Varying a minibinder against a rice-group HIT domain protein

The binder covers a patch of helix, loop and strand on a HIT domain-containing protein from Oryzinae, where leucines and a proline lie among polar and charged side chains. All structures and binding effects described here are inferred by computation, and none is measured.

The target sequence is: MDPVAGSRYRFGPHEIAERQVFRTSPLSFAIVNLRPTRPGHILYFCQLCSLVKRFADLSPDETRDLWIMAKDIGVRVEQYQRASSLTFTIQDGPHSGQTVPHVHVHILPRRKEDFENNDNNNGMMNAKNETLDLDIERKDRTMEEMAQEAKEYRALFS

The 80-residue starting minibinder is: NKVTKEQREDLERRIRKLERLILRIAKAKKEGDEEKAERLYREFVRDMRELVRKAIEWNAFSEEFVDRVDTLIYKVKDLE

Folding the sequences together gives this model.
Amino acid sequence: MDPVAGSRYRFGPHEIAERQVFRTSPLSFAIVNLRPTRPGHILYFCQLCSLVKRFADLSPDETRDLWIMAKDIGVRVEQYQRASSLTFTIQDGPHSGQTVPHVHVHILPRRKEDFENNDNNNGMMNAKNETLDLDIERKDRTMEEMAQEAKEYRALFS
Amino acid sequence: NKVTKEQREDLERRIRKLERLILRIAKAKKEGDEEKAERLYREFVRDMRELVRKAIEWNAFSEEFVDRVDTLIYKVKDLE
Repeated sequence: MDPVAGSRYRFGPHEIAERQVFRTSPLSFAIVNLRPTRPGHILYFCQLCSLVKRFADLSPDETRDLWIMAKDIGVRVEQYQRASSLTFTIQDGPHSGQTVPHVHVHILPRRKEDFENNDNNNGMMNAKNETLDLDIERKDRTMEEMAQEAKEYRALFS
Repeated sequence: NKVTKEQREDLERRIRKLERLILRIAKAKKEGDEEKAERLYREFVRDMRELVRKAIEWNAFSEEFVDRVDTLIYKVKDLE
């Protein structure tokens, strides 16, 4: 693969390996997650958005472009993952769980299993089993695992 | 779509202005003039936004352009 961009991708203070990147536009990119909470957990952000700290500091154009791309990615990945729903979320500010000072969207394909308890009571929800917690510690994936997933996602935009 | 010569020259002027702003921000920080550094940073953000807006308007996204913008962002963030 020719590294056409030639520059390092960054997410806050972290360098992002090009092999994790699966969708680019002139100044934005989407990456597969090092520690996904669910299959298909994606981080999307634009490079320009890193110049400001908070969601409220984005310009109207930046806000629009962020959500248009997030939608485009989400629709394709939902289908690819054979999911039935999406969660899009931004952790904005130190008490929201934001650990990287770079505005970004978490894109999460969701399934029926994500919300249902194995409890025999249909319709009852047990929050302990299906609470979305973007900060849950999970094991790091290998670069090879991430690169394979990114390769699969790149095909969705070809 | 090819970018016109005039458009390319305009984008180049804007990039060079941003490069100079990074140097001015760095100098202000070294001199301890945080008010000036903050003012210049706000100018940098404003000018970077305008550069991107023009590039979008003109569909002017060469690989070289994107790399230069990424480099500008990296350099200014490195001053923090």

Every replacement is made in the binder. Each candidate is built on the best design so far, called the baseline, and compared with it.

To begin with a basic question, what does Y41I do to affinity for the target? It reduces predicted affinity, so Tyr41 stays. This residue in the binder's second helix hydrogen-bonds to the backbone of target Leu51. Isoleucine's side chain cannot make that bond, which may be why the candidate has no reliable bound arrangement.

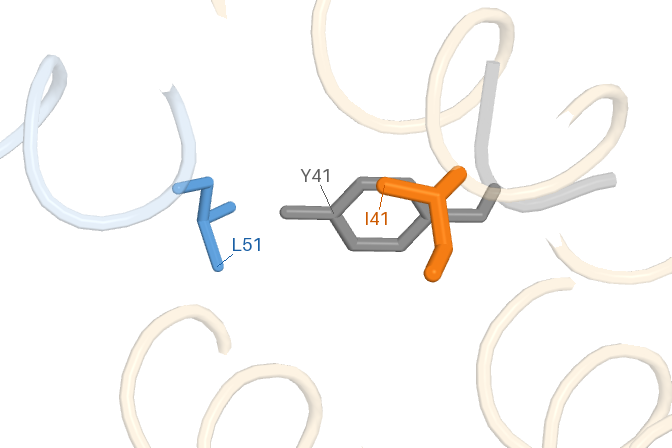
Y41I is shown beside target Leu51, with the old side chain gray, the new one orange and the target residue blue. Throughout, dashed lines are the polar contacts of just the one model drawn; the discussion ignores those that don't recur across predictions.

What happens to binding if we go with D70L? It is predicted to improve, and this becomes the baseline. In the third helix, Asp70 only grazes target Leu27 and Gln47, whereas leucine rests against both, plus target Arg8 and Tyr9. Binder Tyr74 also gains hydrogen bonds to target Gln47 and the Arg10 backbone. A nonpolar side chain probably suits this partly greasy spot better than a charge.

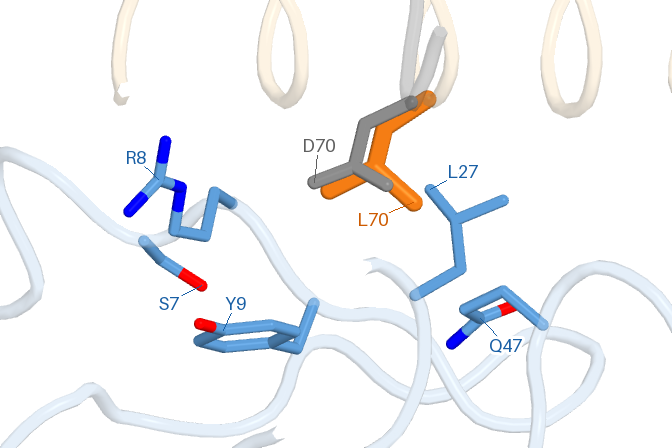
D70L is shown with target Ser7, Arg8, Tyr9, Leu27 and Gln47.

What is the predicted effect of K77E on binding? Neutral, so Lys77 remains. This third-helix lysine lies against target Ser50 and hydrogen-bonds to its backbone. Glutamate also bonds to that serine and forms a salt bridge with target Arg10, apparently an even trade.

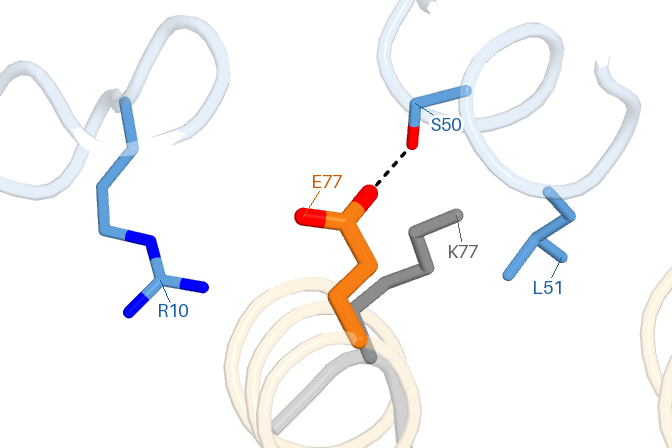
K77E is shown with target Arg10, Ser50 and Leu51.

What does F44D do to affinity? It leaves computed affinity about the same and is not kept. The second-helix Phe44 leans on target Leu51, while aspartate makes no lasting contact. Packing gained by binder Val66 on target Pro26, and binder Ile73 on target Leu48, may compensate.

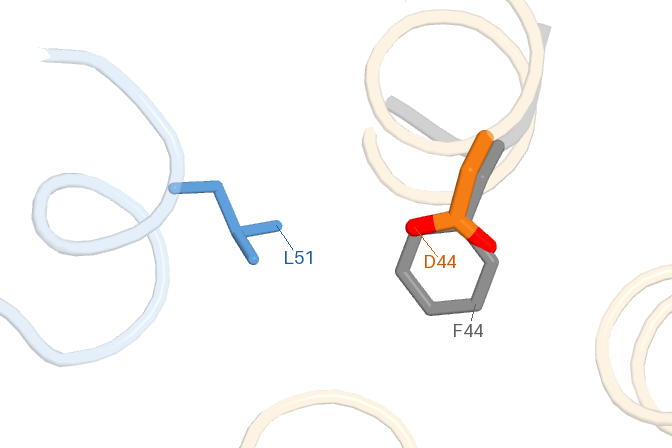
F44D is shown beside target Leu51.

What happens if we make R49I and K77I together? Predicted binding gets much weaker, and the baseline stands. Arg49, in the second helix, forms a salt bridge with target Glu62 and a hydrogen bond to the target's Asp57 backbone, while Lys77 bonds to target Ser50. Isoleucine side chains can do none of this, and the candidate cannot be placed with confidence. The pair does not reveal each replacement's share.

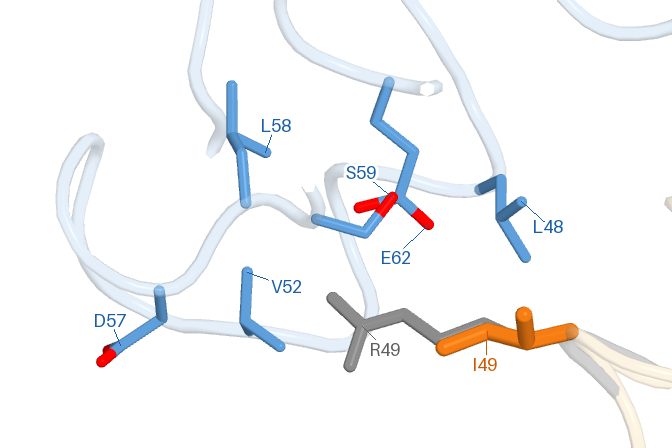
R49I, laid onto the earlier design's pose, is shown near target Leu48, Asp57 and Glu62.

What is the effect of V66T with K77R? Positive, by prediction, and both carry forward. In the third helix, Thr66 only brushes target Arg8, Pro26 and Leu27, as valine does. Arg77 keeps the bond to the target's Ser50 backbone, adding contact with target Leu51 and a hydrogen bond to target His102. Binder Arg49 also settles against target Leu48. Arginine's reach may help, but neither replacement can be credited alone.

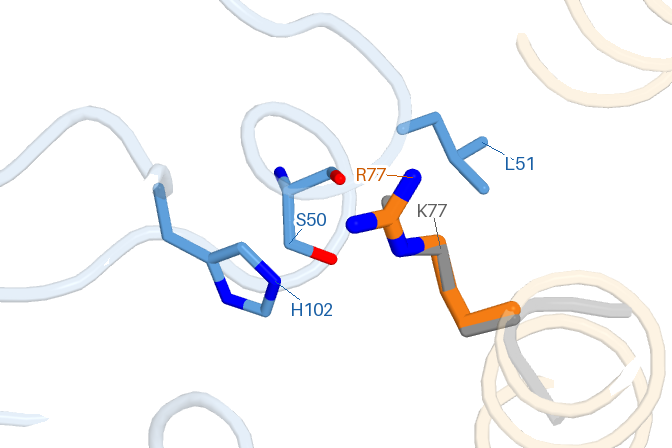
K77R is shown with target Ser50, Leu51 and His102.

What does R77L do to affinity? It leaves modelled affinity roughly where it is, and Arg77 stays. Leucine still touches target Leu51 but gives up the hydrogen bonds to target Ser50 and His102, suggesting that those bonds are dispensable.

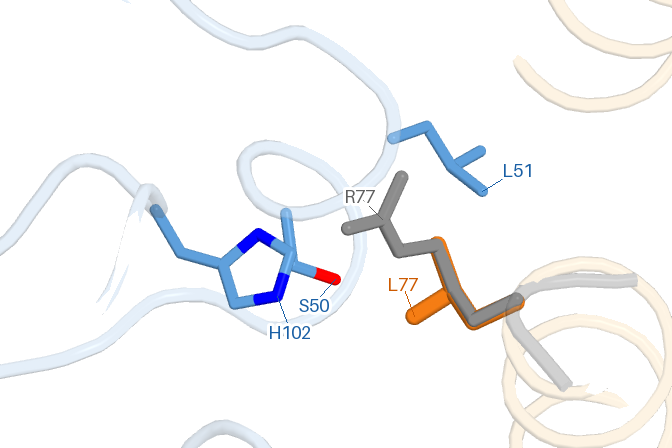
R77L is shown with target Ser50, Leu51 and His102.

What happens to binding with F61W? It is predicted to weaken, so Phe61 remains. From a binder loop, either ring sits against target Pro26 and Leu27. The contacts do not explain the loss, though tryptophan's bulk may fit less comfortably.

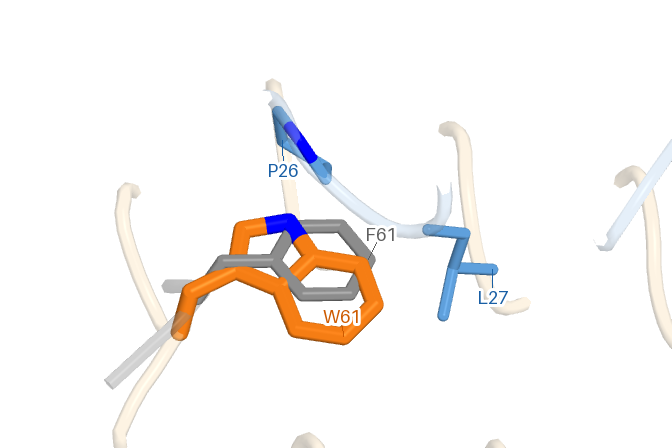
F61W is shown with target Pro26 and Leu27.

What is the combined effect of R49V and Y74I? Strongly negative for predicted binding, and neither is kept. Valine cannot reproduce Arg49's bonds to target Asp57 and Glu62. The third-helix Tyr74 lies against target Tyr9, Arg10 and Gln47, hydrogen-bonding to that glutamine and the target's Arg8 and Arg10 backbone, and isoleucine lacks both its ring and its hydroxyl. No dependable complex emerges, and either loss could be responsible.

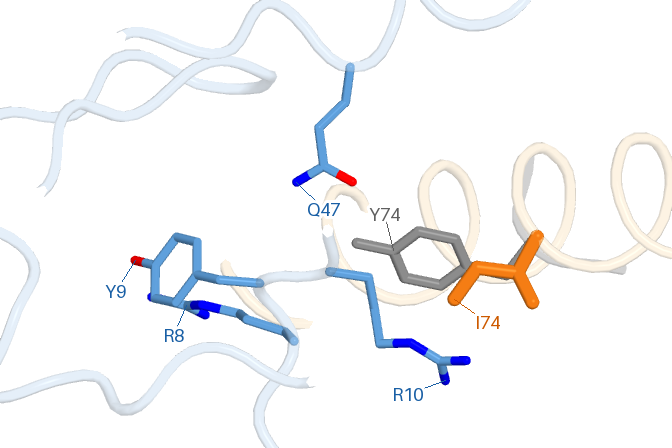
Y74I is shown with target Arg8, Tyr9, Arg10 and Gln47.

What do R49D and D67Q do to affinity? They sharply reduce expected affinity, leaving the baseline unchanged. Aspartate puts a negative charge where Arg49 pairs with target Glu62, and glutamine removes the charge that pairs the third-helix Asp67 with target Arg8. Both could hurt, but the bound structure is too uncertain to show how.

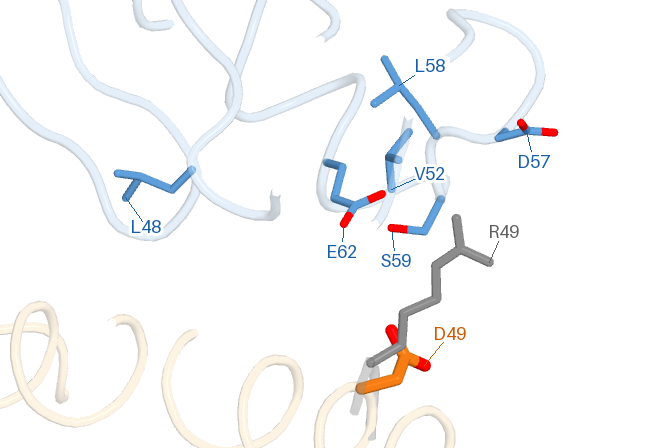
R49D is shown near target Leu48, Asp57 and Glu62.

What happens if we go with F44Y? Very little: predicted binding is roughly unchanged, and Phe44 stays. Like aspartate, tyrosine loses steady contact with target Leu51 at no evident cost, so that contact seems to contribute little.

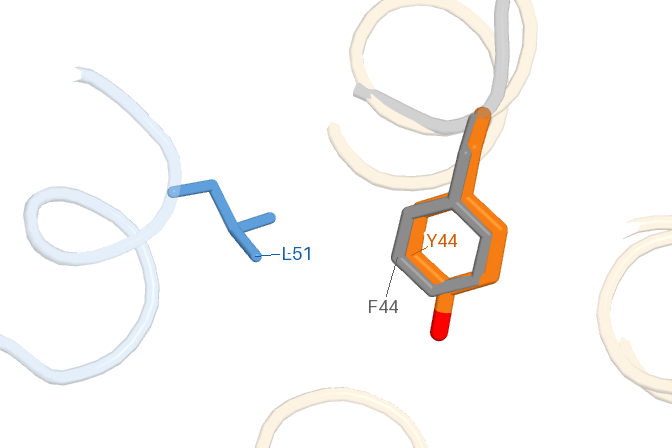
F44Y is shown beside target Leu51.

What is the computed effect of L70D on binding? Negative, so Leu70 is retained. Restoring aspartate turns close packing against target Arg8, Tyr9, Leu27 and Gln47 into glancing contact at most, which supports the case for a nonpolar side chain here.

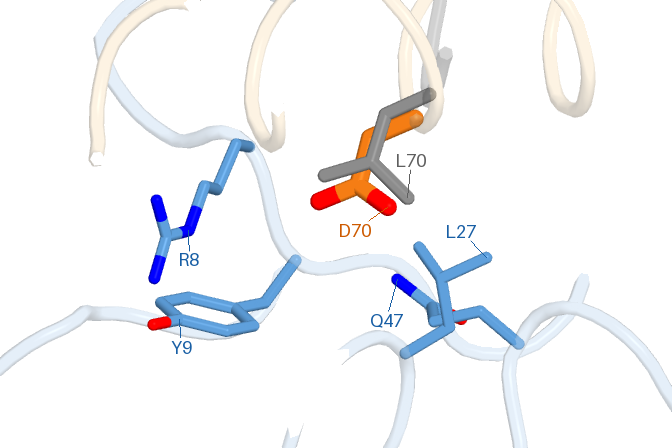
L70D is shown with target Arg8, Tyr9, Leu27 and Gln47.

What does R49Y do to affinity? It greatly reduces predicted affinity and is dropped. Tyrosine hydrogen-bonds to target Asp61 and rests against target Glu62, but loses the salt bridge, the bond to the target's Asp57 backbone and the contact with target Leu48. A neutral ring appears a poor substitute for arginine on this acidic patch.

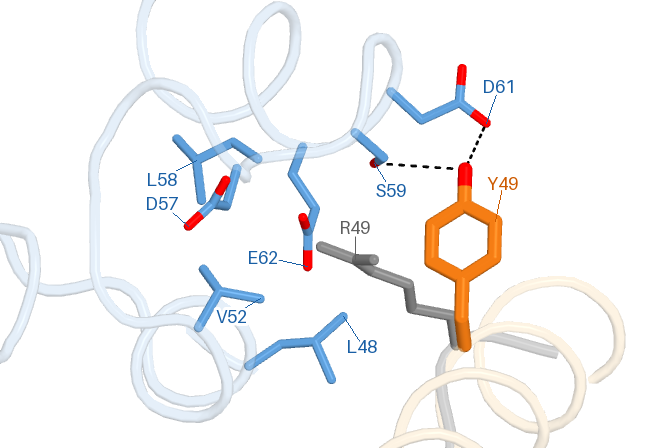
R49Y is shown near target Leu48, Asp57, Asp61 and Glu62.

What happens to binding with R49H? It gets weaker in the prediction, so Arg49 stays. Histidine touches target Leu48 and hydrogen-bonds to target Glu62, while binder Arg53 gains a salt bridge with target Asp61. These apparently fail to make up for Arg49's salt bridge and backbone bond.

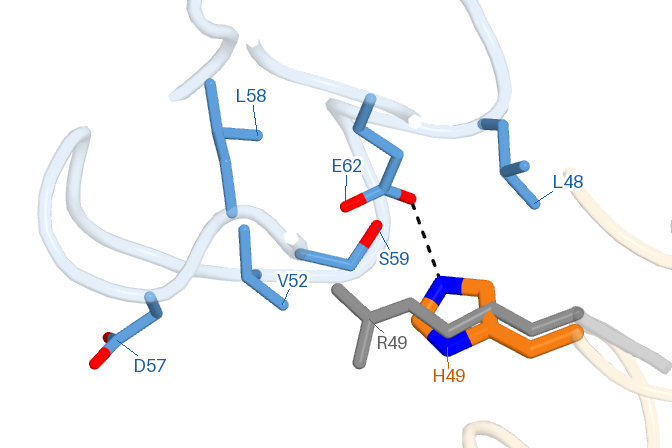
R49H is shown near target Leu48, Asp57 and Glu62.

What is the effect of F61Y on predicted binding? Negative, and the baseline holds. Tyrosine covers target Pro26 and Leu27 as phenylalanine does, although binder Arg49 loses contact with target Leu48. The added hydroxyl may sit poorly here, but the contacts give no clear cause.

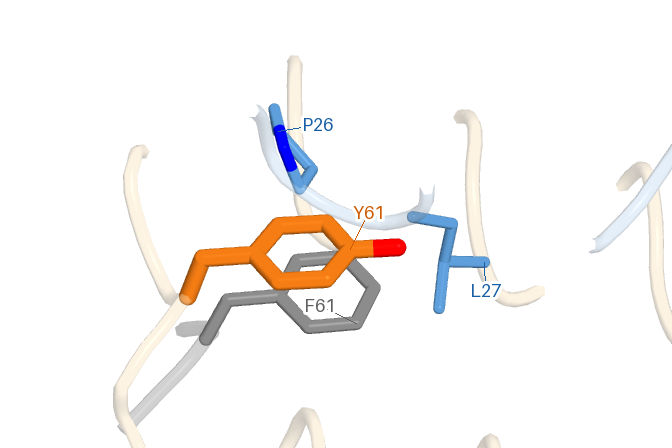
F61Y is shown with target Pro26 and Leu27.

What does I56K do to affinity? It raises predicted affinity and joins the baseline. In the second helix, Ile56 has no consistent target partner, whereas lysine forms a salt bridge with target Asp65. Another positive charge facing the acidic patch is the likely benefit, even though binder Arg49 loses its packing against target Leu48.

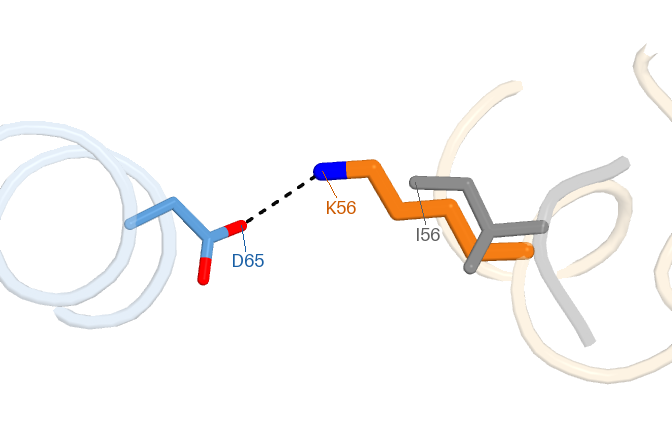
I56K is shown beside target Asp65.

What happens if we combine Y41F and T66Y? Modelled binding gets far weaker, and neither carries forward. Phe41 touches target Leu51 but lacks the hydroxyl that bonds to its backbone. Tyr66 lies against target Arg8 and Leu27, whereas Thr66 meets target Pro26. Binder Arg77 gains packing and a hydrogen bond with target His102. The lost bond, the added bulk or both may account for the drop.

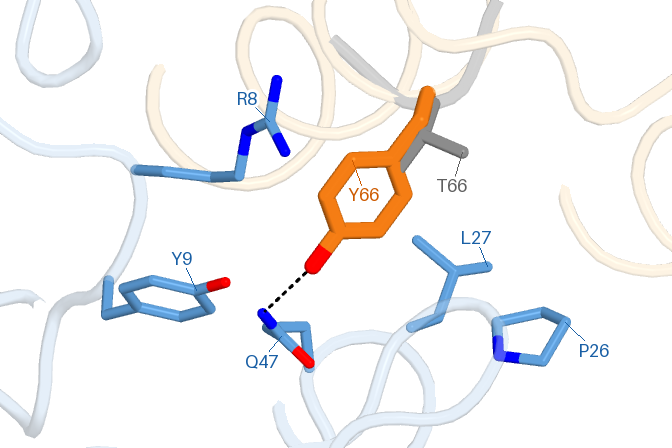
T66Y is shown with target Arg8, Tyr9, Pro26, Leu27 and Gln47.

What is the expected effect of I22V on binding? Neutral, so Ile22 stays. This first-helix residue only skims target Met1, and valine makes no stable contact, so there is probably little to lose.

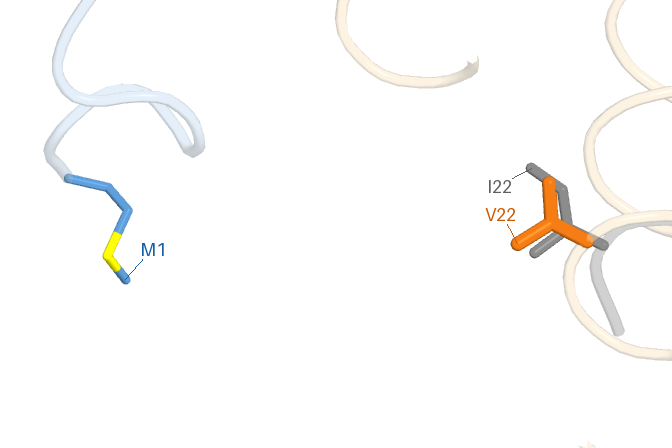
I22V is shown beside target Met1.

The best design overall carries I56K, V66T, D70L and K77R. It is predicted to bind far better than the start, with a confidently modelled interface.

Its sequence is: NKVTKEQREDLERRIRKLERLILRIAKAKKEGDEEKAERLYREFVRDMRELVRKAKEWNAFSEEFTDRVLTLIYKVRDLE

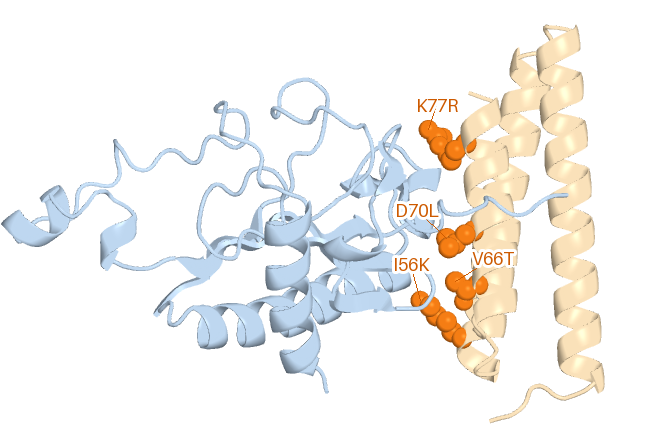
The final complex is shown with the target pale blue, the binder pale orange and the side chains that differ from the start as orange spheres.

So what does this target want from a binder? The predictions favor nonpolar cover for target Pro26, Leu27, Leu48 and Leu51. Leucine beats aspartate at binder position 70, and phenylalanine beats both larger rings at 61. Binder Met48, Val52, Val69 and Ile73 add to this cover, though no candidate varies them.

Around that center, the predictions favor long, positive side chains facing the target's acids: binder Arg49 for target Glu62 and the Asp57 backbone, and binder Lys56 for target Asp65. They also favor keeping binder Tyr41 and Tyr74, which hydrogen-bond to the target's backbone, and binder Asp67 opposite target Arg8, although positions 74 and 67 change only alongside 49. Binder Thr66 and Arg77 are favored as a pair, while positions 22, 44 and 77 tolerate the single replacements tried.

The predictions argue against isoleucine at binder position 41, Y41F combined with T66Y, a larger ring at 61, aspartate at 70 and, most consistently, giving up the arginine at 49.